Editing a minibinder against a Sodalis peptidase-domain protein

The starting design was a 94-residue minibinder that lay with its first strand paired along a strand of the target and its first helix resting on the neighbouring surface. The target was a peptidase S24/S26A/S26B/S26C domain-containing protein from Sodalis, possibly represented here by a single domain.

Target sequence: MYSILGRMVMREMMEQGVDLNALVSASAATYYMRSGSSSVNAGIREGALLVVDCSVTPVHGSIVIAAVNGRYVMRRLLLRERPALQHLDKLNDLIDTESLENEQQDGDAAIFGVITYIINDARSKKFDDNPCM

Starting binder sequence: SRPLEIMKFLKKVKKKYPDAEILQPNHENEKDTEMIIEIDFKEIPTKELLEEIKKFEEKLRKKYPNIEVEINVSAGRTEEEKKEALKLIKEVFN

A model of the two together, with the target as the first chain:
């Protein structure tokens, strides 16, 4: 085993414990949301705690919270030939952001922030006898 | 729109109290009949801000009468501060 560096890192972690607020880099731009839906492709369970950072510039592939048609939606941002918001599981379900820019003249189509962390409760409520609702 | 109106107000709150923690649900695939926002202030907010939050809650309830809107507020770091804050919050909210 090499390294004095690896030993120093392990010692520091054992002495301070894991601080989840530091891990997610919580700041004044940080918002928390509960997911009202799930996504197999993104690894999101219903009820997951979403860490949303309004200071992060969205890039191609970012999962964002956007306002569309009076609702918050959770979508993947595609920045190719035409910018679009892609459904996380139904990959052919696209919202063209150029069309949303026209609606954005009314203020209805804006990216709120980038999801930086998805925290699923591993216990899950899935022995819930009402899973279809 | 409702999401943009709420985002604008919540950003105003965070500008005044940057370390406040704000939780709200994602509405994409849920029943669109309730909106619960939780705001946890680390210090005791001014009474004026609490009154602004209450007025905003009432505005949303009037504008969207078929949606149950609730803005829950907590504040304080120590148990004594939390008790003091609860008195102030009750005074404003009821």
């Amino acid at each position: 085993m090499y390294s004095i560096l690896g030993r120093m890192v392990m010692r520091e972690m054992m002495e301070q414990g894991v601080d989840l607020n530091a891990l997610v880099s919580a700041s004044a731009a940080t918002y928390y949301m509960r997911s009202g839906s799930s996504s197999v492709n993104a690894g999101i369970r219903e009820g997951a705690l979403l860490v949303v950072d309004c200071s992060v510039t969205p890039v191609h592939g970012s999962i964002v919270i956007a306002a569309v048609n009076g609702r918050y939606v959770m979508r993947r941002l595609l920045l190719r030939e035409r910018p679009a918001l892609q459904h996380l599981d139904k990959l052919n379900d696209l919202i063209d952001t150029e069309s949303l820019e026209n609606e954005q003249q009314d203020g209805d189509a804006a990216i709120f922030g980038v999801i930086t962390y998805i925290i699923n409760d591993a216990r899950s409520k899935k022995f819930d006898d009402n899973p279809c609702m | 729109s409702r999401p943009l109106e709420i985002m604008k107000f919540l950003k105003k709150v965070k500008k005044k109290y940057p370390d406040a923690e704000i939780l709200q649900p994602n509405h994409e695939n849920e029943k669109d009949t309730e909106m619960i926002i939780e705001i946890d202030f680390k210090e005791i907010p001014t009474k004026e801000l609490l009154e602004e939050i209450k007025k905003f809650e009432e505005k949303l309830r009037k504008k969207y009468p078929n949606i149950e809107v609730e803005i829950n507020v907590s504040a304080g770091r120590t148990e004594e501060e939390k008790k003091e804050a609860l008195k102030l919050i009750k005074e404003v909210f009821n």

All structures and effects described here came from computation, and none was measured by experiment. Residues belong to the binder unless identified as the target's.

Along the first strand, I22, Q24 and N26 formed backbone hydrogen bonds with target Y32 and R34, while the side chains from E21 to Q24 covered target Y31, Y32, M33 and Y72. On the first helix, P3 sat against target A67 and G70 to Y72, L4 against target A67, M7 against target F112, and K14 against target A28 and Y31. In the loop after the strand, E28 and D32 formed salt bridges with target R75 and R71, respectively. Each round edited the running best, initially this design, and edits were carried forward only when the prediction improved.

Round 1. The edits were K14→V, L23→H and E28→I. Besides its packing, K14 had hydrogen-bonded to the backbone of target T30. L23 had rested on target Y32 and M33, and E28 had touched target V73 and paired with target R75. Per the model, binding moved downward, and the starting design was retained. The variant could not be placed reliably on the target, so its contacts were unknown. Giving up a hydrogen bond donor, a hydrophobic side chain and a negative charge together may have been costly, but their shares could not be separated.

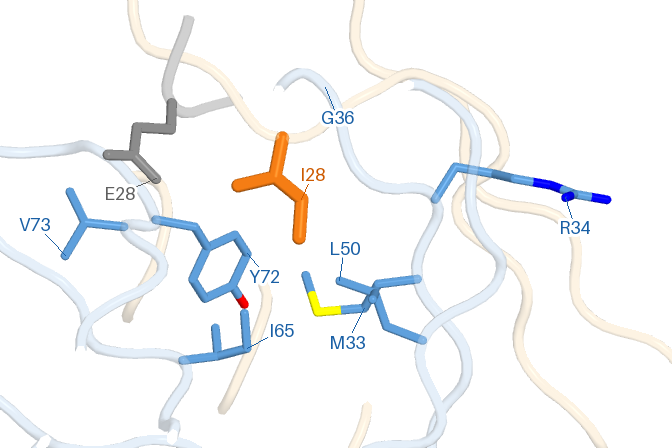
E28→I is shown on the earlier design's pose near target R34, Y72 and V73, with the old side chain gray, the new one orange and target residues blue. Here and below, any dashes link polar atoms that lie close in one sampled model; only those that persist from model to model count as bonds in the text.

Round 2. The single edit M35→Q changed a second-strand residue that had no persistent contact with the target. With it applied, predicted binding was greatly enhanced, and the variant became the running best. Q35 made no persistent contact either, so the interface did not explain the gain. An indirect effect on the binder's own sheet was one possibility.

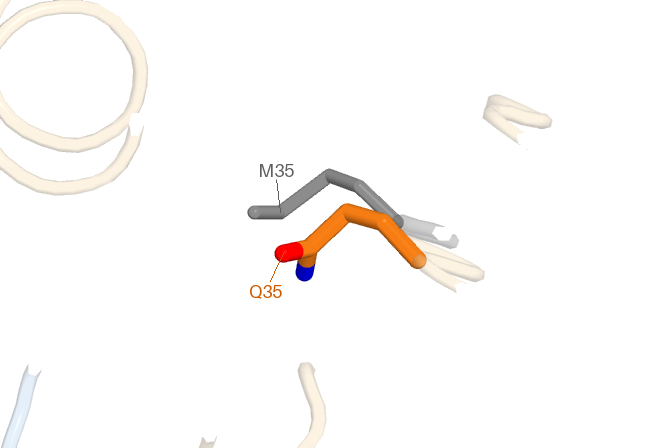
M35→Q is shown with no target residue near enough to be drawn.

Round 3. This round combined P18→I, E21→V and Q24→N. The loop residue P18 had leaned on target A28 and E21 on target Y32, while Q24 had paired with target Y32 and R34 and touched target M33. The binder was expected to bind less tightly, and the edits were dropped. It shifted on the target: I18 had no lasting contact, V21 and N24 only grazed the surface, and I22 and L23 lost their packing on target Y31 and Y32. The edits had probably loosened the paired strand as a whole.

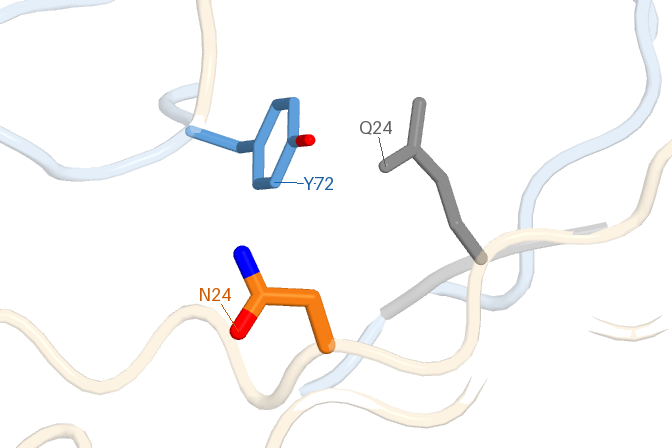
Q24→N is shown beside target Y72, with the two designs superimposed.

Round 4. N26→P and H27→R altered the end of the first strand and the adjoining loop. N26 had shared a backbone hydrogen bond with target R34, and H27 had brushed target Y72. The predicted effect on affinity was strongly detrimental, and neither edit was kept. P26 lay against target M33, R34 and S35, but both it and Q24 lacked the former backbone bonds to target R34. R27 only skimmed target R71 and Y72. Proline has no amide hydrogen to donate and likely disrupted the pairing, although the arginine could also have contributed.

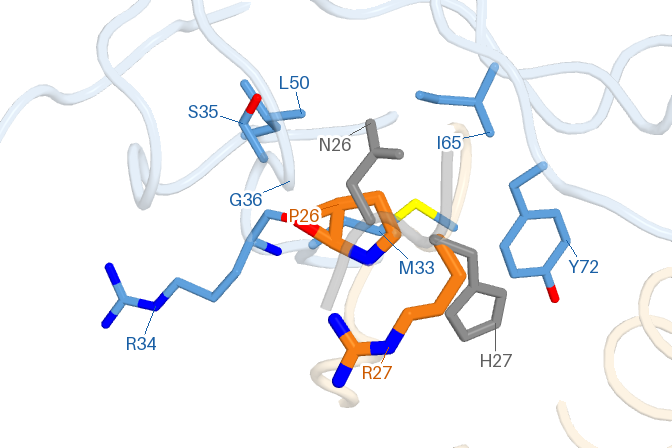
N26→P and H27→R are shown with target M33, R34, S35, G36 and Y72.

Round 5. K82→R exchanged one positive side chain for another in the third helix, at a site with no regular target contact. Modelled binding moved neither appreciably up nor down, and the running best kept its lysine. R82 also stayed clear of the target, which probably left the exchange little to affect in this pose.

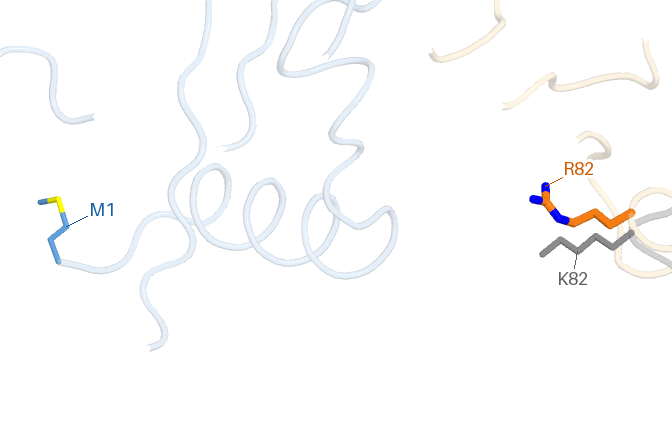
K82→R is shown with target M1.

Round 6. The edit K11→R fell in the first helix, where the lysine had lain against target F112. With it applied, binding was presumably maintained, and the running best was unchanged. R11 touched target Y31 lightly, and L4 gained a contact with target Q104. These small losses and gains may have cancelled.

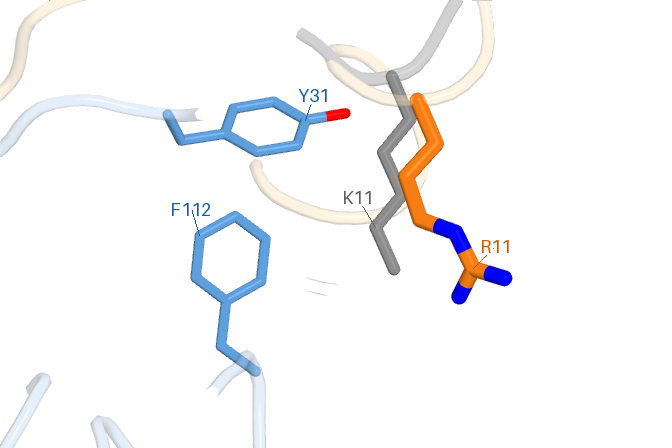
K11→R is shown with target Y31 and F112.

Round 7. L4→K and N26→L were made together. L4 had rested on target A67, and N26 had held target R34 through its backbone. The binder was expected to bind more tightly, and both edits joined Q35 in the running best. K4 formed a salt bridge with target D106 and hydrogen bonds with target Q104 and the backbone of target D108. L26 kept the backbone bond to target R34, added one to target G36, and settled among target M33, I65, Y72, V73 and M74. Leucine plausibly suited this hydrophobic patch and lysine the acidic loop, but neither edit was tested alone.

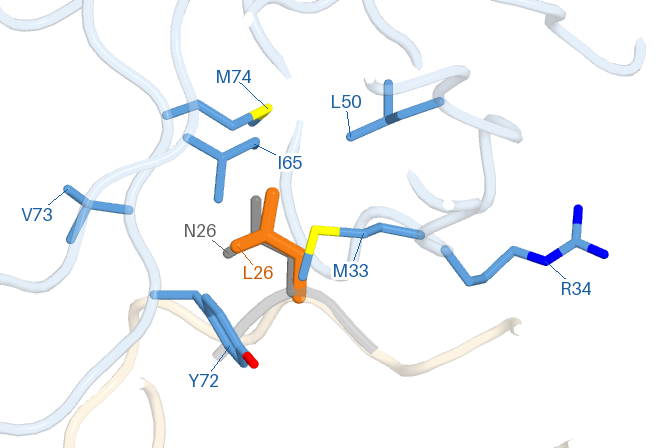
N26→L is shown with target M33, R34, I65, Y72, V73 and M74.

Round 8. R77→E, in a loop, was paired with K82→R, and neither old residue had been in steady contact with the target. The computed effect on affinity was severely detrimental, so the pair was discarded. The binder took a different pose, with E77 near target D93, and R82 against target N69 and near target R71. Both thus faced like charges, although this could have been a result of the move as easily as a reason for the loss. The neutral outcome of K82→R in round 5 cast suspicion on R77→E or on the combination.

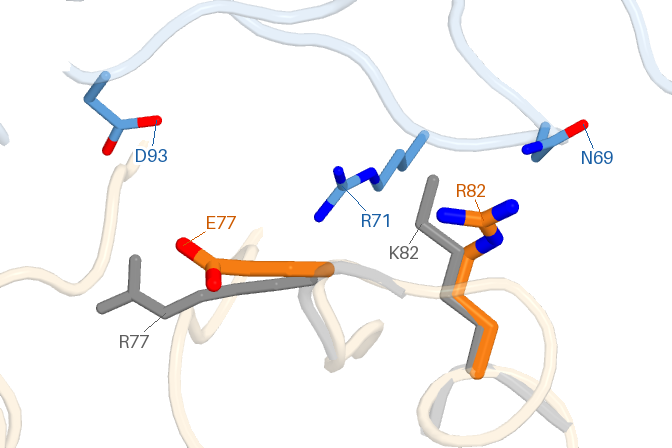
K82→R and R77→E are shown with target N69, R71 and D93, with the two designs superimposed.

Round 9. The first helix received L10→F and K14→N. L10 had only grazed target Y31, whereas K14 had lain across target A28 and Y31 and hydrogen-bonded to the backbone of target S27 and T30. Per the model, binding fell sharply relative to the running best, which stood. F10 packed against target Y31, but N14 made only faint contact with target A29 and Y31. Asparagine was probably too short to reach the backbone groups that lysine had held.

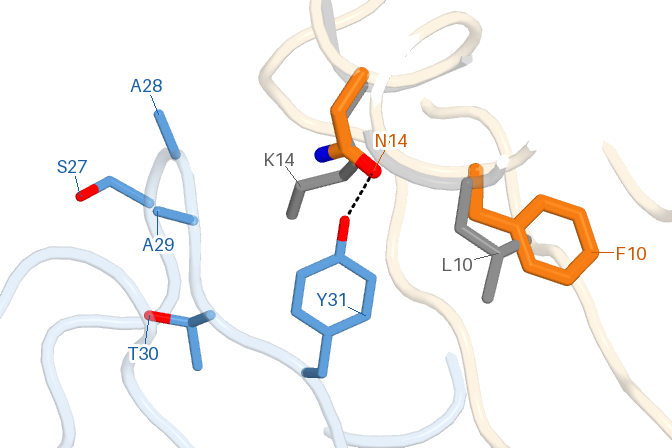
K14→N and L10→F are shown with target S27 through Y31.

Round 10. K14→M replaced the same lysine, and L23→W replaced the leucine lying on target Y32 and M33. With these applied, predicted binding was greatly reduced, and both were dropped. M14 still packed against target Y31 but made no hydrogen bonds to the target, and W23 touched target Y32 and L49 but not target M33. K4, L10 and K11 gained packing, while K4 lost its bond to target Q104. As in round 9, the missing amino group at position 14 was a likely cause, though the bulky tryptophan may have shared the blame.

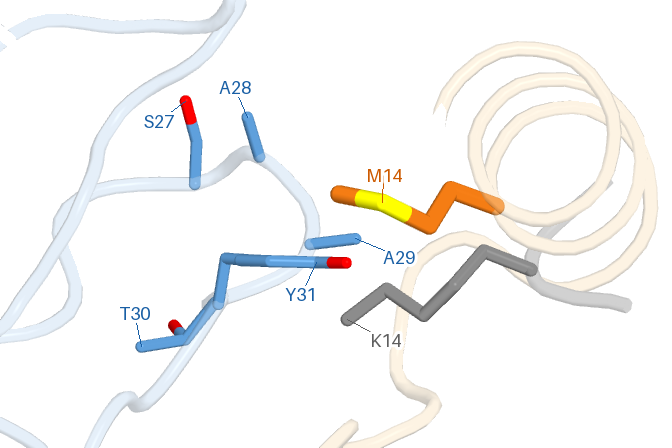
K14→M is shown with target S27 through Y31.

Round 11. Two loop residues changed through N29→I and K42→I. N29 had lightly touched target R71, and K42 target S3. The binder was expected to bind less tightly, and the edits were set aside. The backbone of I29 hydrogen-bonded to target R71, and I42 had no lasting contact. These changes did not account for the decline, although hydrophobic side chains are often poorly suited to exposed loops.

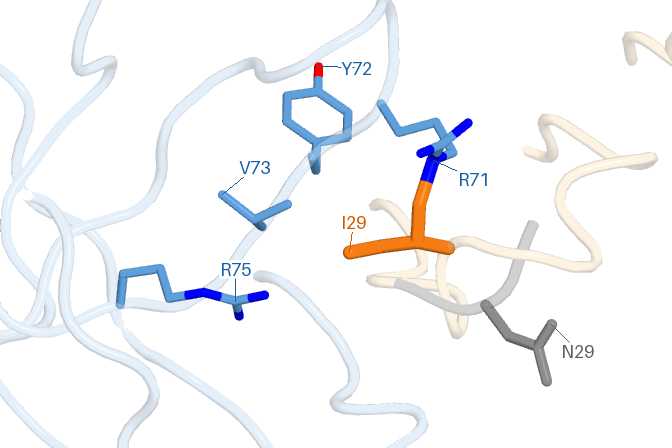
N29→I is shown with target R71, Y72, V73 and R75.

Round 12. The edits were H27→Q and K42→A. H27 had made glancing contacts with target G36, R71 and Y72, and K42 with target S3. The expected effect on affinity was strongly detrimental, and the running best was retained. The binder sat differently, and neither new residue engaged the target. The lost contacts seemed too slight to explain so large a change.

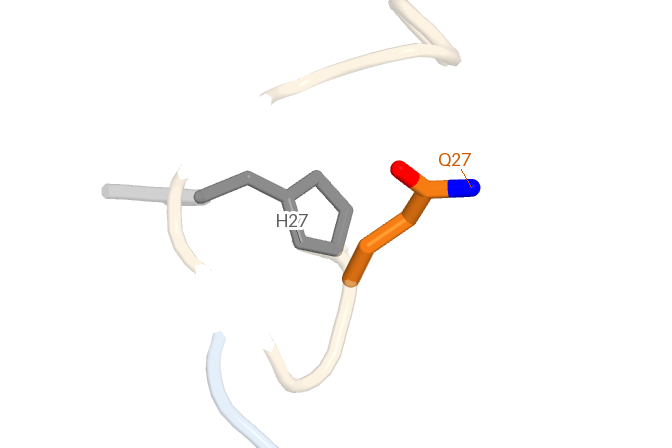
H27→Q is shown with the two designs superimposed and no target residue near enough to be drawn.

Round 13. R77→T and K82→F removed two positive charges that had no regular partners on the target. Modelled binding moved far downward, and the edits were not kept. In an altered pose, T77 brushed target R71 and F82 lay on target N69. Together with round 8, this suggested that R77 might support the original arrangement indirectly, but position 82 had changed both times.

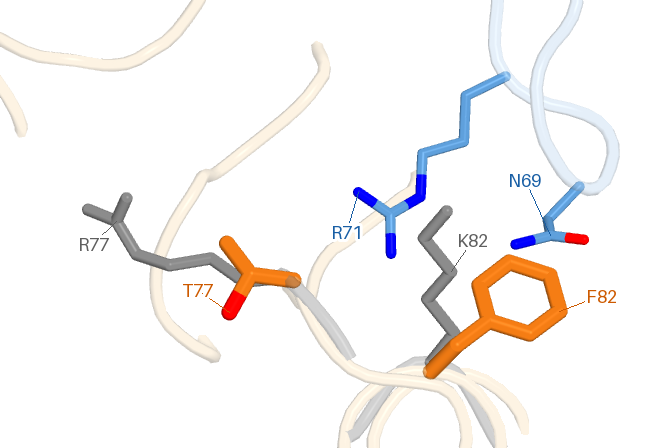
K82→F and R77→T are shown with target N69 and R71, with the two designs superimposed.

Round 14. H27→N was made alone, at the loop position that skimmed target G36, R71 and Y72. With it applied, binding was presumably much reduced, and the histidine stayed. No dependable placement of the variant emerged, so no contacts could explain the loss. In this background, the position appeared more sensitive than its light contacts implied.

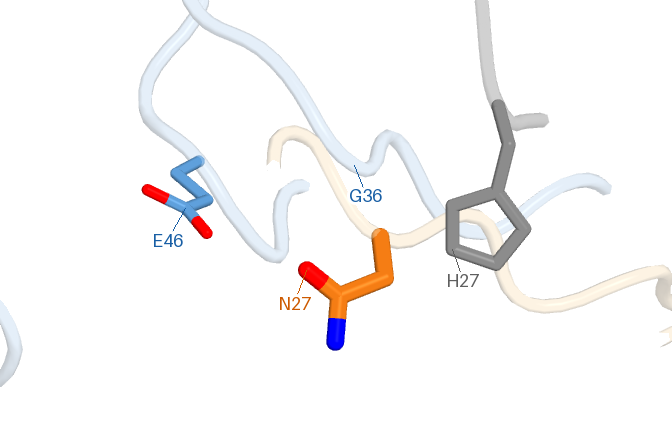
H27→N is shown on the earlier design's pose with target G36 and E46.

Round 15. M7→R was combined with K82→A. M7 had nestled among target Y31, Y72 and F112, while K82 had stood apart from the interface. The binder was expected to bind far less tightly, and the variant was discarded. Its pose changed, leaving neither R7 nor A82 with a steady contact. The aromatic cluster probably accommodated a flexible, nonpolar methionine better than a charged arginine, although an effect of K82→A was not excluded.

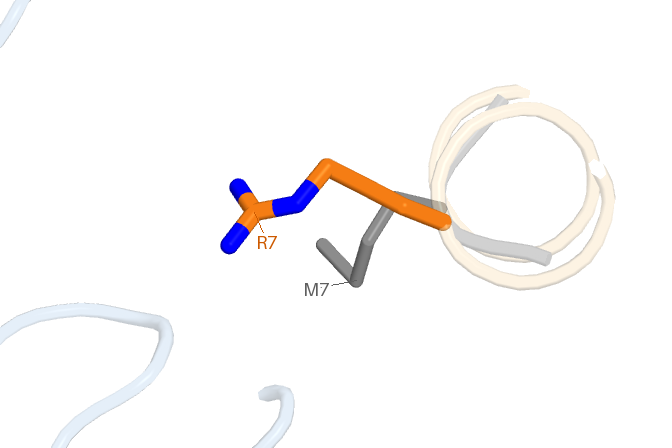
M7→R is shown with the two designs superimposed and no target residue near enough to be drawn.

Round 16. This round brought together R2→L, H27→N and K82→R. R2, at the start of the first helix, had grazed target G70, H27 had skimmed target G36, R71 and Y72, and K82 had no partner. The predicted effect on affinity was beneficial, and all three edits entered the running best. The new residues had the same sparse contacts as the old, and Q24 lost its packing on target M33, so the contacts did not explain the gain. H27→N alone had been very unfavorable and K82→R alone neutral, which pointed to R2→L or to an interplay among the edits.

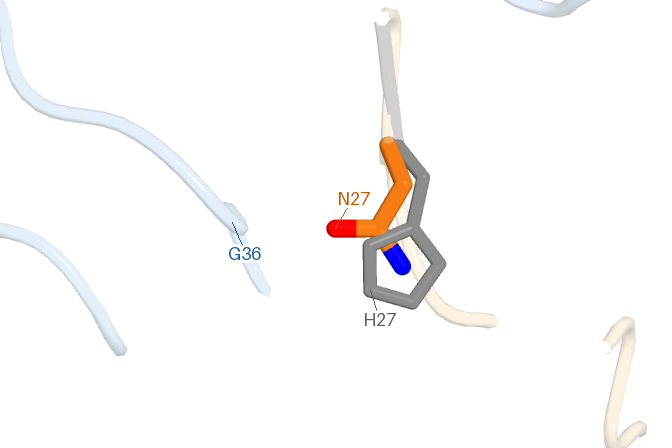
H27→N is shown beside target G36.

Round 17. The single edit L23→K replaced the first-strand leucine that covered target Y32 and M33. Per the model, binding dropped steeply, and leucine was retained. K23 still touched target Y32, but it left target M33 and brought its positive charge close to target R34. P3 and K4 also lost packing, while Q24 regained target M33 and E28 its salt bridge with target R75. Charge repulsion and poorer hydrophobic cover were the likely causes.

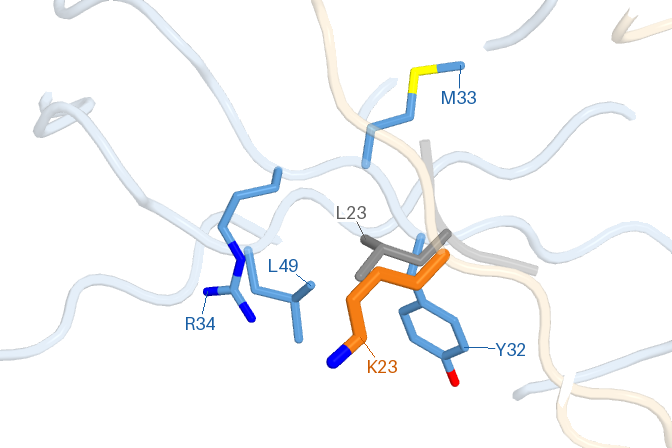
L23→K is shown with target Y32, M33, R34 and L49.

Round 18. S1→G, L10→F and N27→E changed residues with only light contacts: S1 with target A67 and G70, L10 with target Y31, and N27 with target G36, R71 and Y72. With these applied, computed binding was reduced, and none was kept. G1 lost touch with the target, while F10 and E27 remained marginal. K4 lost its packing on target A67, although P3, Q24 and E28 gained contacts. These mixed changes gave no clear reason for the decline.

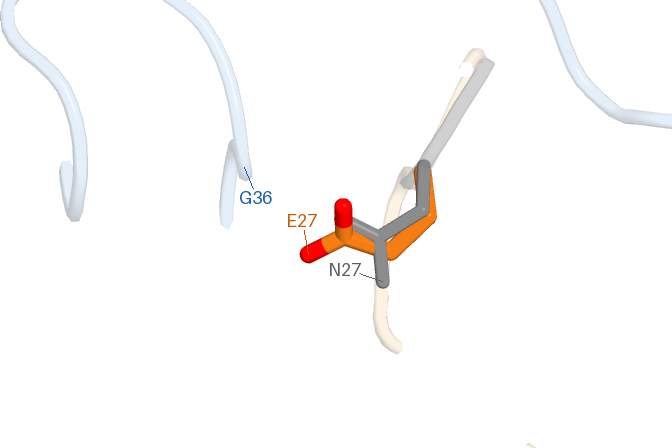
N27→E is shown beside target G36.

Round 19. The edits were E21→L, I22→Q and E30→R. E21 had lain on target Y32, I22 had packed against target Y31 and paired with the backbone of target Y32, and the loop residue E30 had brushed target R71. The binder was expected to bind much less tightly, and the running best stood. The variant's position on the target was too uncertain for contacts to be assigned. A polar residue at position 22 may have weakened the strand's packing, and R30 may have been repelled by target R71.

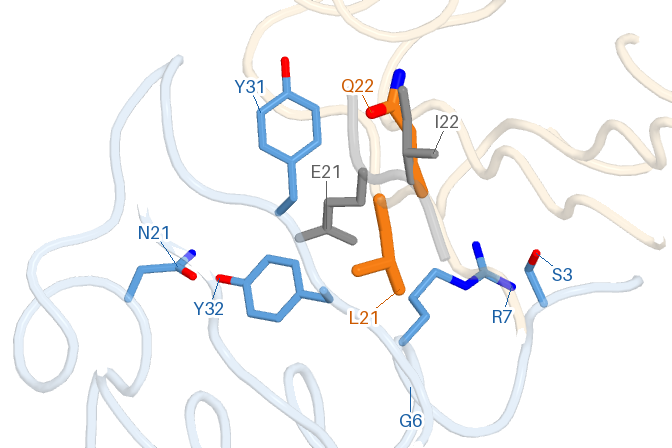
E21→L and I22→Q are shown with target residues including N21, Y31 and Y32.

The best design overall was that of round 16, carrying R2→L, L4→K, N26→L, H27→N, M35→Q and K82→R. It was predicted to bind far better than the starting design, and its interface was modelled with confidence.

Final binder sequence: SLPKEIMKFLKKVKKKYPDAEILQPLNENEKDTEQIIEIDFKEIPTKELLEEIKKFEEKLRKKYPNIEVEINVSAGRTEEERKEALKLIKEVFN

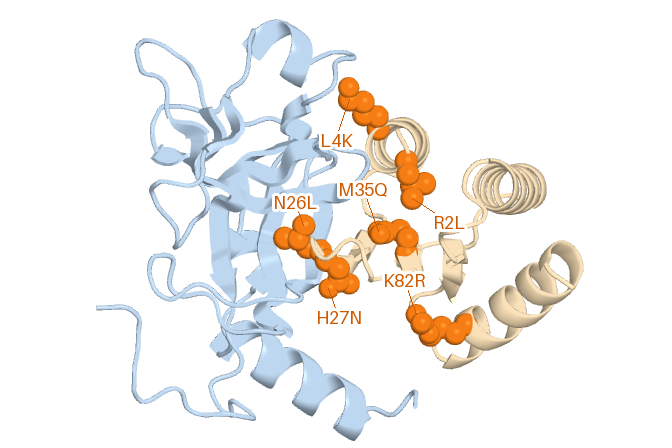
The final complex is shown with the target pale blue, the binder pale orange and the side chains that differ from the start as orange spheres.

The predictions favored a binder that paired its strand with the backbone of target Y32, R34 and G36 through positions 22, 24 and 26. The preferred side chains there were largely hydrophobic: I22 on target Y31, L23 on target Y32 and M33, and L26 in the patch formed by target M33, I65, Y72, V73 and M74. Longer polar side chains completed the strand, with E21 lying on target Y32 and Q24 hydrogen-bonding to target Y72. In the following loop, E28 bonded to the backbone of target M74, and the backbones of N29 and D32 held target R71.

On the helix, the predictions favored P3 against target A67 and Y72, a nonpolar M7 among target Y31, Y72 and F112, and a long hydrogen bond donor, K14, reaching the backbone of target S27 and T30. K4 packed against target A67 and F112 in the final model, so its earlier bonds to the acidic loop were less certain features. Q35 was strongly favored without touching the target, and N27 was accepted only in the company of L2 and R82.

The clearest thing to avoid was a positive charge at position 23, beside target R34. On the weaker evidence of combined edits, the predictions also disfavored proline at position 26, a charge at position 7, a polar residue at position 22, and the replacement of K14 or R77.